# Tuning a nanobody against thioredoxin

The nanobody covers a surface built from an exposed tryptophan, the adjacent active-site cysteine and several neighbouring loops and helices. The target is a thioredoxin from the Bacteroidota/Chlorobiota group.

Target sequence: MKNFRDLKNSNTPLLVDFWADWCQPCKMMQPILKEVKHHFGDKVNIIKVNVDKNQVAAGRYMIQNIPTIMIFKNGNTVFKQAGVMQSASLINELNKHIL

Starting nanobody: QVQLVESGGGLVQAGGSLRLSCAASGIISSILYMGWYRQAPGKERELVAGITISSGKTYYADSVKGRFTISRDNAKNTVYLQMNSLKPEDTAVYYCAAAAGYYTLRWYWGQGTQVTVSS

The two are predicted to dock like this:
């Protein structure tokens, strides 16, 4: 798996879904992210970060709610929102950062 | 909206045992998960153990499996961490945490309790 730092610093937008095994609303994100990945293909990278297995990332990005969606491009945070997001909203947000 | 109070920390010799307690109060009906996290000086916080409130499913860090047991007293809204076979590397501040909500889960944290394991 490519390391998070490399993906975060890429010119290709990186969508990160912060989640945990015990988080029932987090499970709603799985099919949504599958649709988003299908829509964009290689134009977007998508990863899931389990907060219990990566407390460093959860602390660094001040994850106070799950699920939380973040988008990075060129090492910068360009979007952060807590809660389940629908695929149309995510696609709209990611389109702002393609190119 | 949720308050968490830890107790039971202290100083113990290696090989010994401690039992931590975490009492939840306030608006507790939406708590889905409670867990224990620890932070040693100069280190990042890490998961120790967690439990889902409805199903009782438990989660453990590999470093504590077989030595620590998380349990819950539903009547008292209290979660326990039984820590056996303690090692010096278990020395840390132990924080109780709760995740509450329905569509978005928010974290609530206790103030922490110190566990010190001497050799």
């Amino acid at each position: 798996m490519k390391n998070f730092r490399d993906l975060k610093n890429s010119n290709t937008p990186l969508l990160v879904d912060f989640w945990a095994d015990w988080c029932q609303p987090c499970k709603m994100m799985q099919p949504i992210l599958k649709e988003v990945k299908h829509h964009f293909g290689d134009k977007v990278n998508i990863i899931k970060v389990n907060v219990d297995k990566n407390q460093v990332a959860a602390g660094r990005y001040m994850i106070q709610n799950i699920p939380t969606i973040m988008i990075f491009k060129n090492g910068n945070t360009v979007f952060k929102q807590a809660g389940v997001m629908q695929s149309a909203s995510l696609i709209n947000e990611l389109n702002k950062h393609i190119l | 909206q949720v308050q968490l109070v830890e107790s039971g920390g202290g100083l113990v010799q290696a090989g010994g045992s401690l039992r931590l307690s975490c009492a939840a109060s306030g608006i507790i009906s939406s708590i889905l998960y409670m867990g224990w996290y620890r932070q040693a000086p100069g280190k990042e916080r890490e998961l120790v153990a967690g439990i889902t409130i409805s199903s009782g499913k438990t989660y453990y860090a590999d470093s504590v499996k077989g030595r620590f047991t998380i349990s819950r007293d539903n009547a008292k809204n209290t979660v326990y961490l039984q820590m056996n076979s303690l090692k010096p590397e278990d020395t840390a501040v132990y924080y109780c945490a709760a995740a509450a909500g329905y569509y978005t889960l928010r974290w609530y944290w206790g103030q922490g309790t110190q566990v010190t394991v001497s050799s």

All structures and all verdicts on binding are computed, not measured. Numbering is sequential along each chain. Each candidate is compared with the parent, the best design so far.

## Around the exposed tryptophan

Candidate 1 changes binder tyrosine 33 to valine and arginine 106 to serine. The tyrosine rests on target Trp22, while the arginine grazes Gln64 and Asn65. The pair is predicted to impair binding severely. No reliable pose emerges, so lost aromatic packing is only a possible cause.

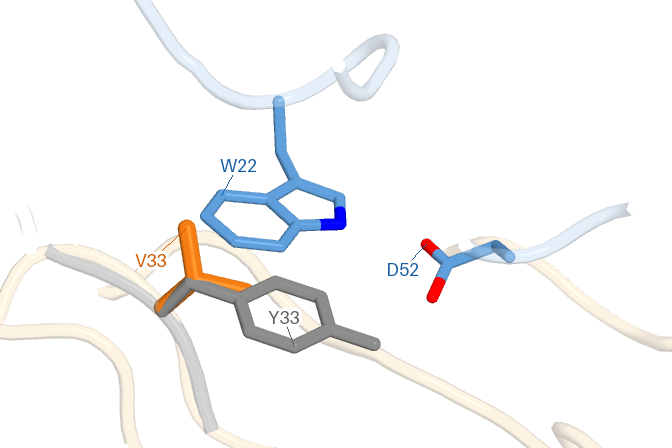
Tyrosine 33 to valine, overlaid on the parent's pose near target Trp22 and Asp52, with the old side chain gray, the new orange and the target blue. Dashes in these pictures mark polar contacts in a single prediction; the discussion ignores those that don't recur across predictions.

Candidate 2 changes tyrosine 33 to proline and alanine 99 to isoleucine, both at contacts with target Trp22. A much weaker binder is expected. Its placement is uncertain; proline may distort the backbone, or isoleucine may crowd the tryptophan.

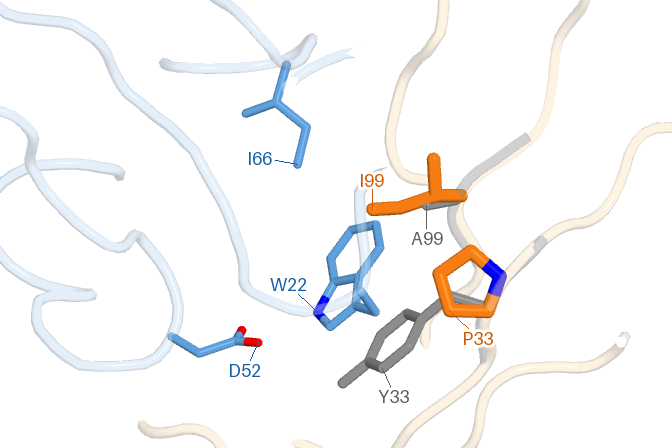
Binder Pro33 and Ile99 overlaid on the parent's pose, with target Trp22, Asp52 and Ile66.

Candidate 3 takes alanine 99 to tyrosine and tyrosine 103 to serine. The alanine meets target Trp22, and the tyrosine brushes Pro25, Pro67 and Val84. Predicted binding falls sharply, without a dependable pose. Perhaps a ring cannot fit where a methyl group sits.

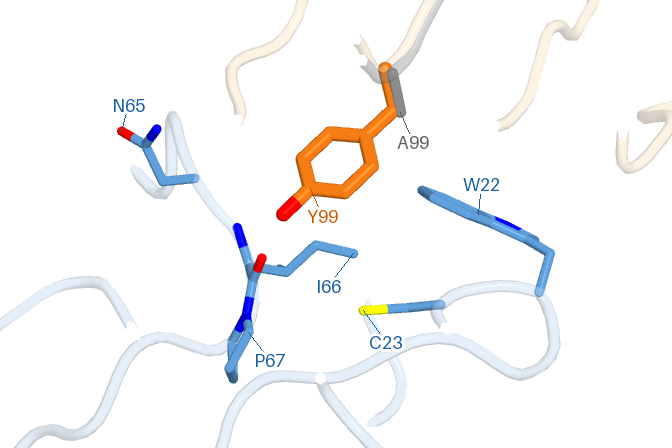
Binder Tyr99 overlaid on the parent's pose, near target Trp22, Cys23 and Ile66.

## CDR3 along the target's loops

Candidate 4 changes tyrosine 103 to lysine and leucine 105 to isoleucine. The tyrosine makes only light contact, whereas the leucine lies against target Trp22, Cys23 and Pro25 and pairs its backbone with Ile66. Binding is predicted to hold steady, and the parent stays. Isoleucine trades Cys23 packing for Ile66 but keeps the backbone hydrogen bond, which may explain the tolerance.

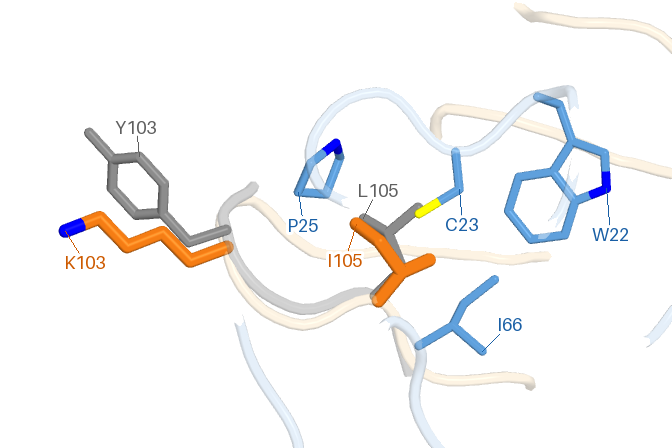
Binder Lys103 and Ile105, with target Trp22, Cys23, Pro25 and Ile66.

Candidate 5 changes serine 55 to aspartate and threonine 104 to serine. The first has no lasting target contact; the threonine sits against target Asn65 and Gly83. This is predicted to improve binding, and both substitutions carry forward. Ser104 hydrogen-bonds to Asn65, binder Tyr103 gains packing on target Met28, and Asp55 makes no steady contact. Losing a methyl may let the loop settle, though neither substitution is tested alone.

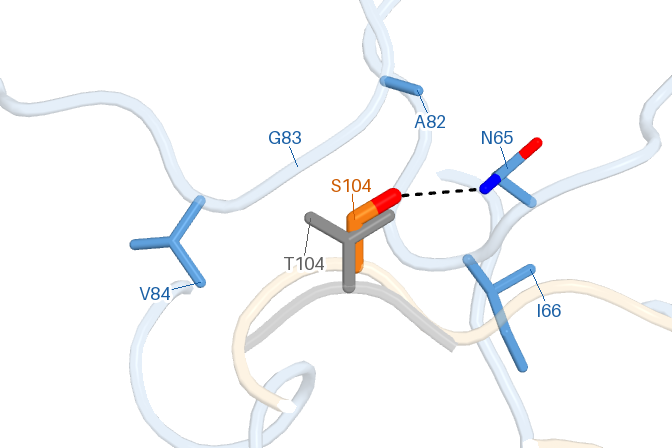
Threonine 104 to serine, near target Asn65, Ala82 and Gly83.

Candidate 6 takes serine 104 to tyrosine and leucine 105 to isoleucine, replacing the partner of target Asn65 and the side chain covering Cys23. It is expected to be a far weaker binder, and no trustworthy pose results. Since isoleucine is tolerated in candidate 4, the bulky tyrosine is the likelier cause.

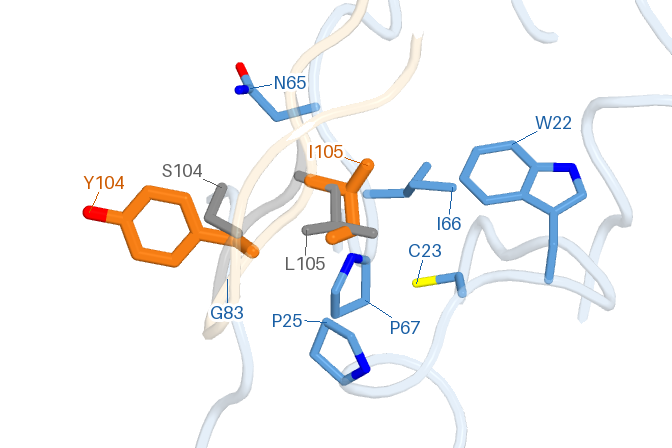
Binder Tyr104 and Ile105, with target Trp22, Pro25, Asn65 and Ile66.

Candidate 7 changes only serine 104 to leucine, at the hydrogen bond to target Asn65. This is predicted to impair binding greatly. Leucine touches Asn65 and Ala82, but the bond disappears, as does binder Arg106's packing on Asn65. A large side chain probably disturbs the loop's seating.

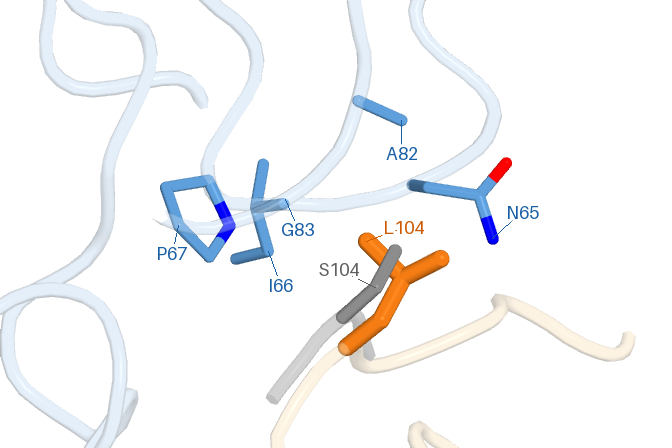
Serine 104 to leucine, near target Asn65, Pro67 and Ala82.

## CDR1 and the active-site edge

Candidate 8 changes leucine 32 to tyrosine, at a position without steady target contact. A stronger binder is expected, and it becomes the parent. Tyr32 lies against target Trp22 and hydrogen-bonds to the Gln24 backbone. The longer aromatic side chain apparently reaches surface that leucine leaves uncovered.

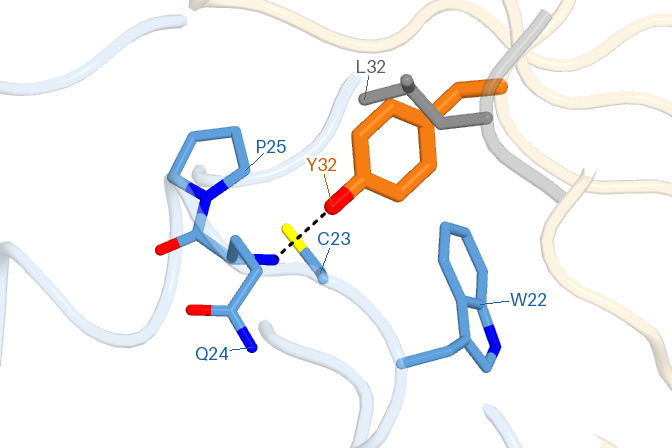
Leucine 32 to tyrosine, beside target Trp22, Cys23, Gln24 and Pro25.

Candidate 9 changes methionine 34 to arginine, another position lacking a regular target partner. Predicted binding is essentially unchanged, so methionine stays. Binder Thr52 gains packing on target Trp22, but arginine finds no partner, probably because it lies outside the interface.

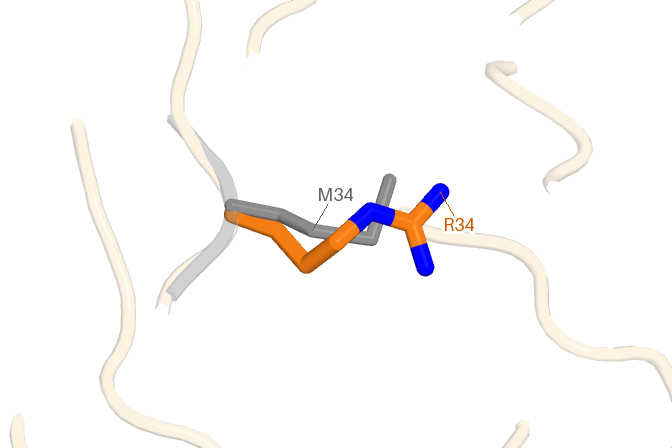
Methionine 34 to arginine, with no target residue close enough to draw.

## CDR3 positions 105 to 107

Candidate 10 changes arginine 106 to asparagine and tryptophan 107 to phenylalanine. The arginine leans on target Asn65; the tryptophan meets Trp22 and shares a backbone hydrogen bond with Gln64. Together they are predicted to impair binding heavily. Without a reliable pose, the contacts cannot say which matters.

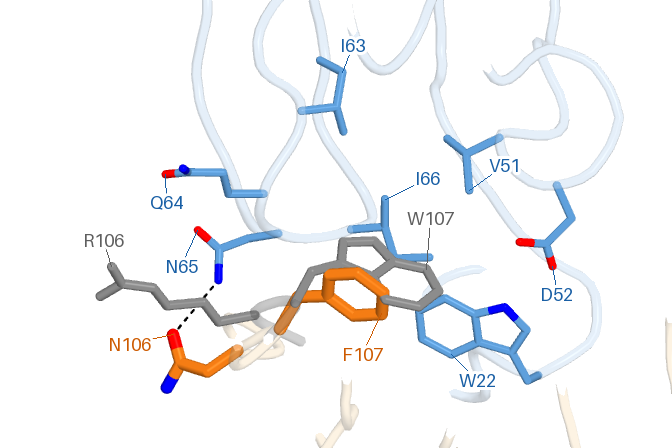
Binder Asn106 and Phe107, with target Trp22, Val51, Gln64 and Asn65.

Candidate 11 takes arginine 106 to isoleucine, altering only that contact with target Asn65. It is expected to bind much more weakly. Isoleucine still touches Asn65, so the contacts leave the loss unexplained. Arginine's charge or flexibility may matter.

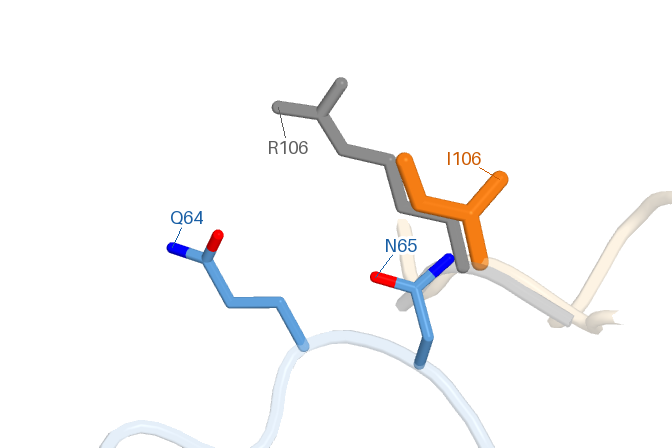
Arginine 106 to isoleucine, beside target Gln64 and Asn65.

Candidate 12 changes leucine 105 to methionine and arginine 106 to asparagine. The leucine covers target Trp22, Cys23 and Pro25, and the arginine adjoins Asn65. The prediction is a large loss of binding, with no settled pose. Replacing arginine is a plausible cause, given candidate 11, but methionine may contribute.

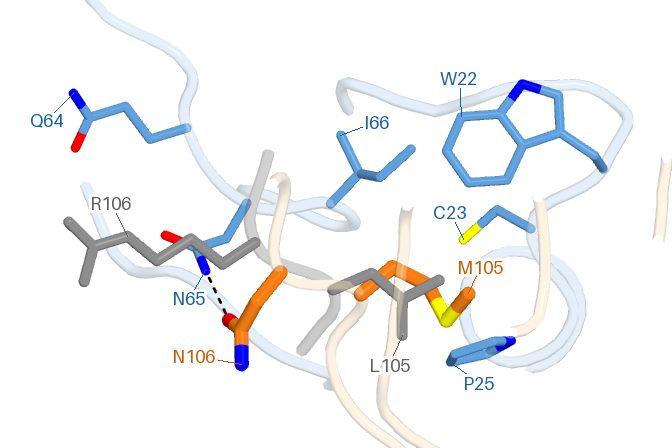
Binder Met105 and Asn106, with target Trp22, Cys23, Pro25 and Asn65.

Candidate 13 changes leucine 105 to tyrosine, on the same patch around target Cys23. This is predicted to impair binding markedly. Tyrosine keeps leucine's contacts, yet binder Tyr32 loses its bond to target Gln24, and binder Arg106 its packing on Asn65. The larger ring seems to fit at its neighbours' expense.

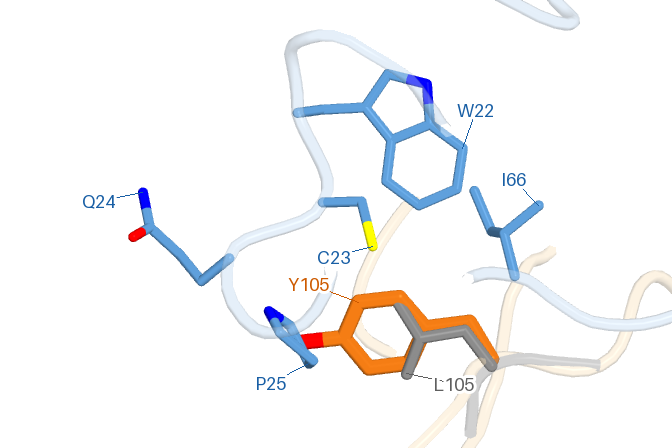
Leucine 105 to tyrosine, near target Trp22, Cys23, Gln24 and Pro25.

## The aromatic cluster and its rim

Candidate 14 changes threonine 52 to valine and tryptophan 107 to phenylalanine. The threonine skims target Trp22, while the tryptophan presses against it and pairs with the Gln64 backbone. A stronger binder is expected, and both substitutions enter the parent. Phe107 keeps those contacts and adds target Val51 and Ile66, although binder Leu105 loses its Trp22 packing. Val52 still only skims the target. The smaller ring may suit this hydrophobic patch better, but its effect is not isolated.

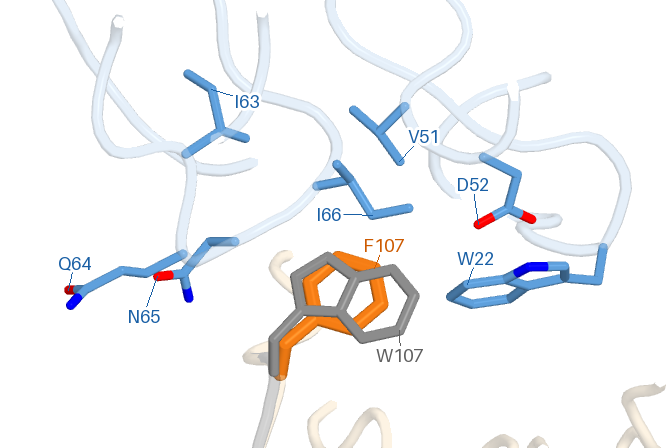
Tryptophan 107 to phenylalanine, among target Trp22, Val51, Gln64 and Ile66.

Candidate 15 takes tyrosine 32 to phenylalanine and tyrosine 102 to lysine. Tyr32 rests on target Trp22 and hydrogen-bonds to the Trp22 and Gln24 backbones; Tyr102 grazes Pro25. Binding is predicted to stay about level, and the parent remains. Phe32 packs against Trp22 and Gln24 without those bonds, suggesting that the ring matters more than the hydroxyl. Elsewhere, binder Leu105 regains Trp22, while binder Glu44 loses its hydrogen bonds to target Gln55 and Val56.

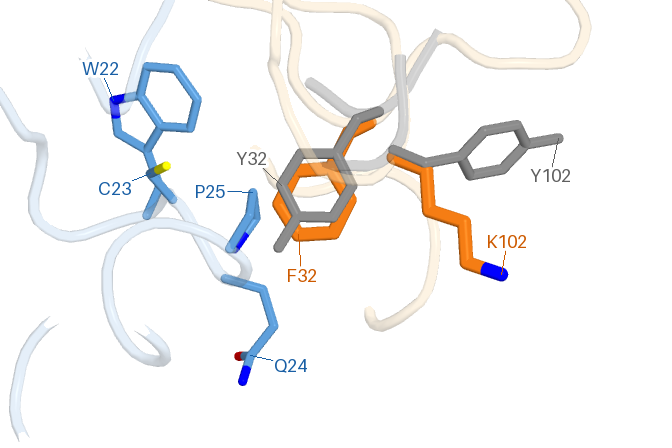
Binder Phe32 and Lys102, with target Trp22, Gln24 and Pro25.

Candidate 16 changes tyrosine 32 to valine and phenylalanine 107 to aspartate. Both rings touch target Trp22, and the latter also meets Val51 and Ile66. The result is expected to be a far weaker binder and cannot be placed reliably. Removing two rings while bringing a charge to a hydrophobic patch is probably costly.

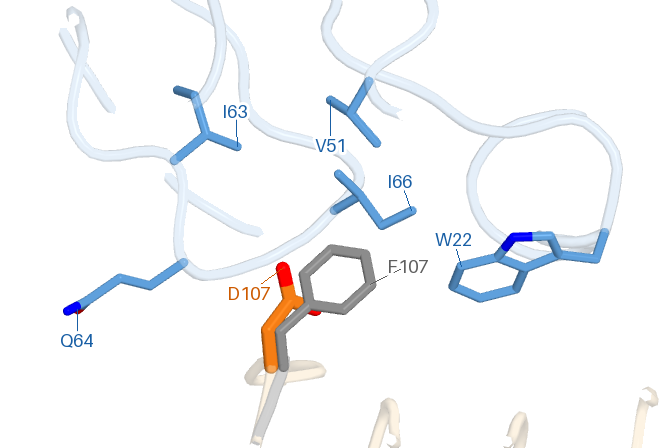
Binder Asp107 overlaid on the parent's pose, near target Trp22, Val51 and Ile66.

Candidate 17 changes serine 104 to aspartate and phenylalanine 107 to proline. The serine bonds to target Asn65, and the phenylalanine combines hydrophobic packing with its backbone bond to Gln64. These are predicted to impair binding drastically, leaving no credible pose. Proline lacks both an aromatic ring and a backbone NH, though aspartate's charge could also hurt.

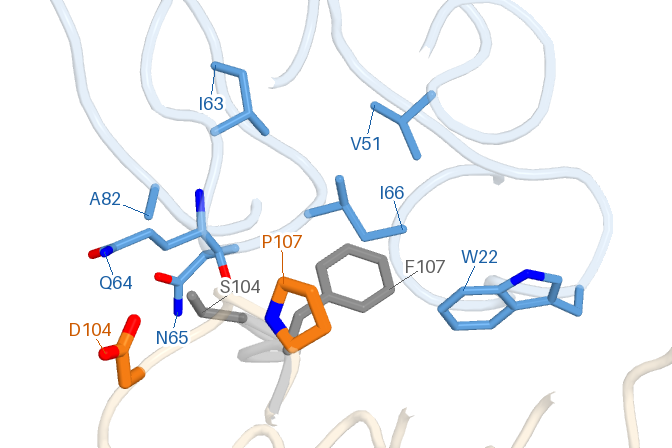
Binder Asp104 and Pro107 overlaid on the parent's pose, with target Trp22, Gln64 and Asn65.

Candidate 18 takes tyrosine 102 to isoleucine and serine 104 to alanine, at the glancing contact with target Pro25 and the hydrogen bond to Asn65. Little change in binding is predicted, and the parent stands. Ile102 still grazes Pro25, and Ala104 rests on target Ala82. Small size at 104 therefore seems more important than the hydrogen bond.

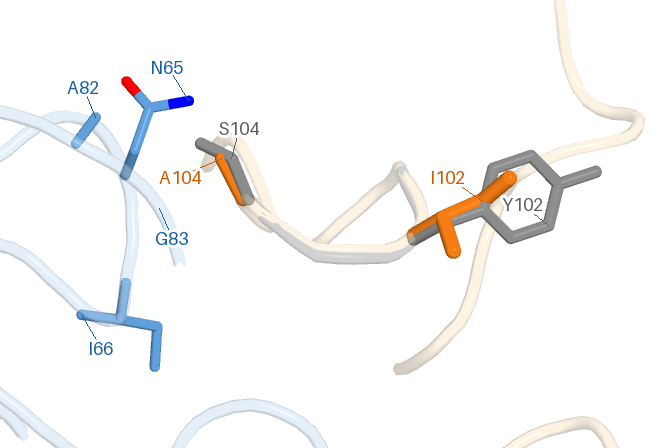
Binder Ile102 and Ala104, with target Asn65, Ala82 and Gly83.

## The whole interface

The best design is candidate 14, carrying Tyr32, Val52, Asp55, Ser104 and Phe107. It is expected to be a much stronger binder than the starting nanobody.

Final sequence: QVQLVESGGGLVQAGGSLRLSCAASGIISSIYYMGWYRQAPGKERELVAGIVISDGKTYYADSVKGRFTISRDNAKNTVYLQMNSLKPEDTAVYYCAAAAGYYSLRFYWGQGTQVTVSS

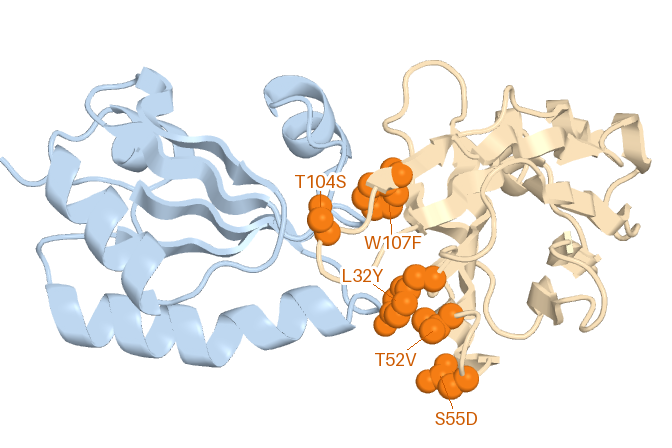
The final complex, with the target pale blue, the binder pale orange and the substituted side chains as orange spheres.

The predictions favor surrounding target Trp22 with binder aromatics at 32, 33, 59 and 107, alongside a small Ala99. Phenylalanine at 107 also reaches target Val51 and Ile66. In CDR3 they favor serine or alanine at 104, leucine or isoleucine at 105 and arginine at 106, with backbone hydrogen bonds from 103, 105 and 107 to target Val84, Ile66 and Gln64. Framework Tyr37, Glu44, Arg45 and Leu47, never varied here, cover target Asp52, Gln55 and Val56, while binder positions 34 and 102 appear tolerant.

The predictions argue most directly against bulk at 104, tyrosine at 105 and isoleucine in place of Arg106. Paired substitutions also suggest avoiding larger residues at 99 and the loss of rings at 32, 33 or 107.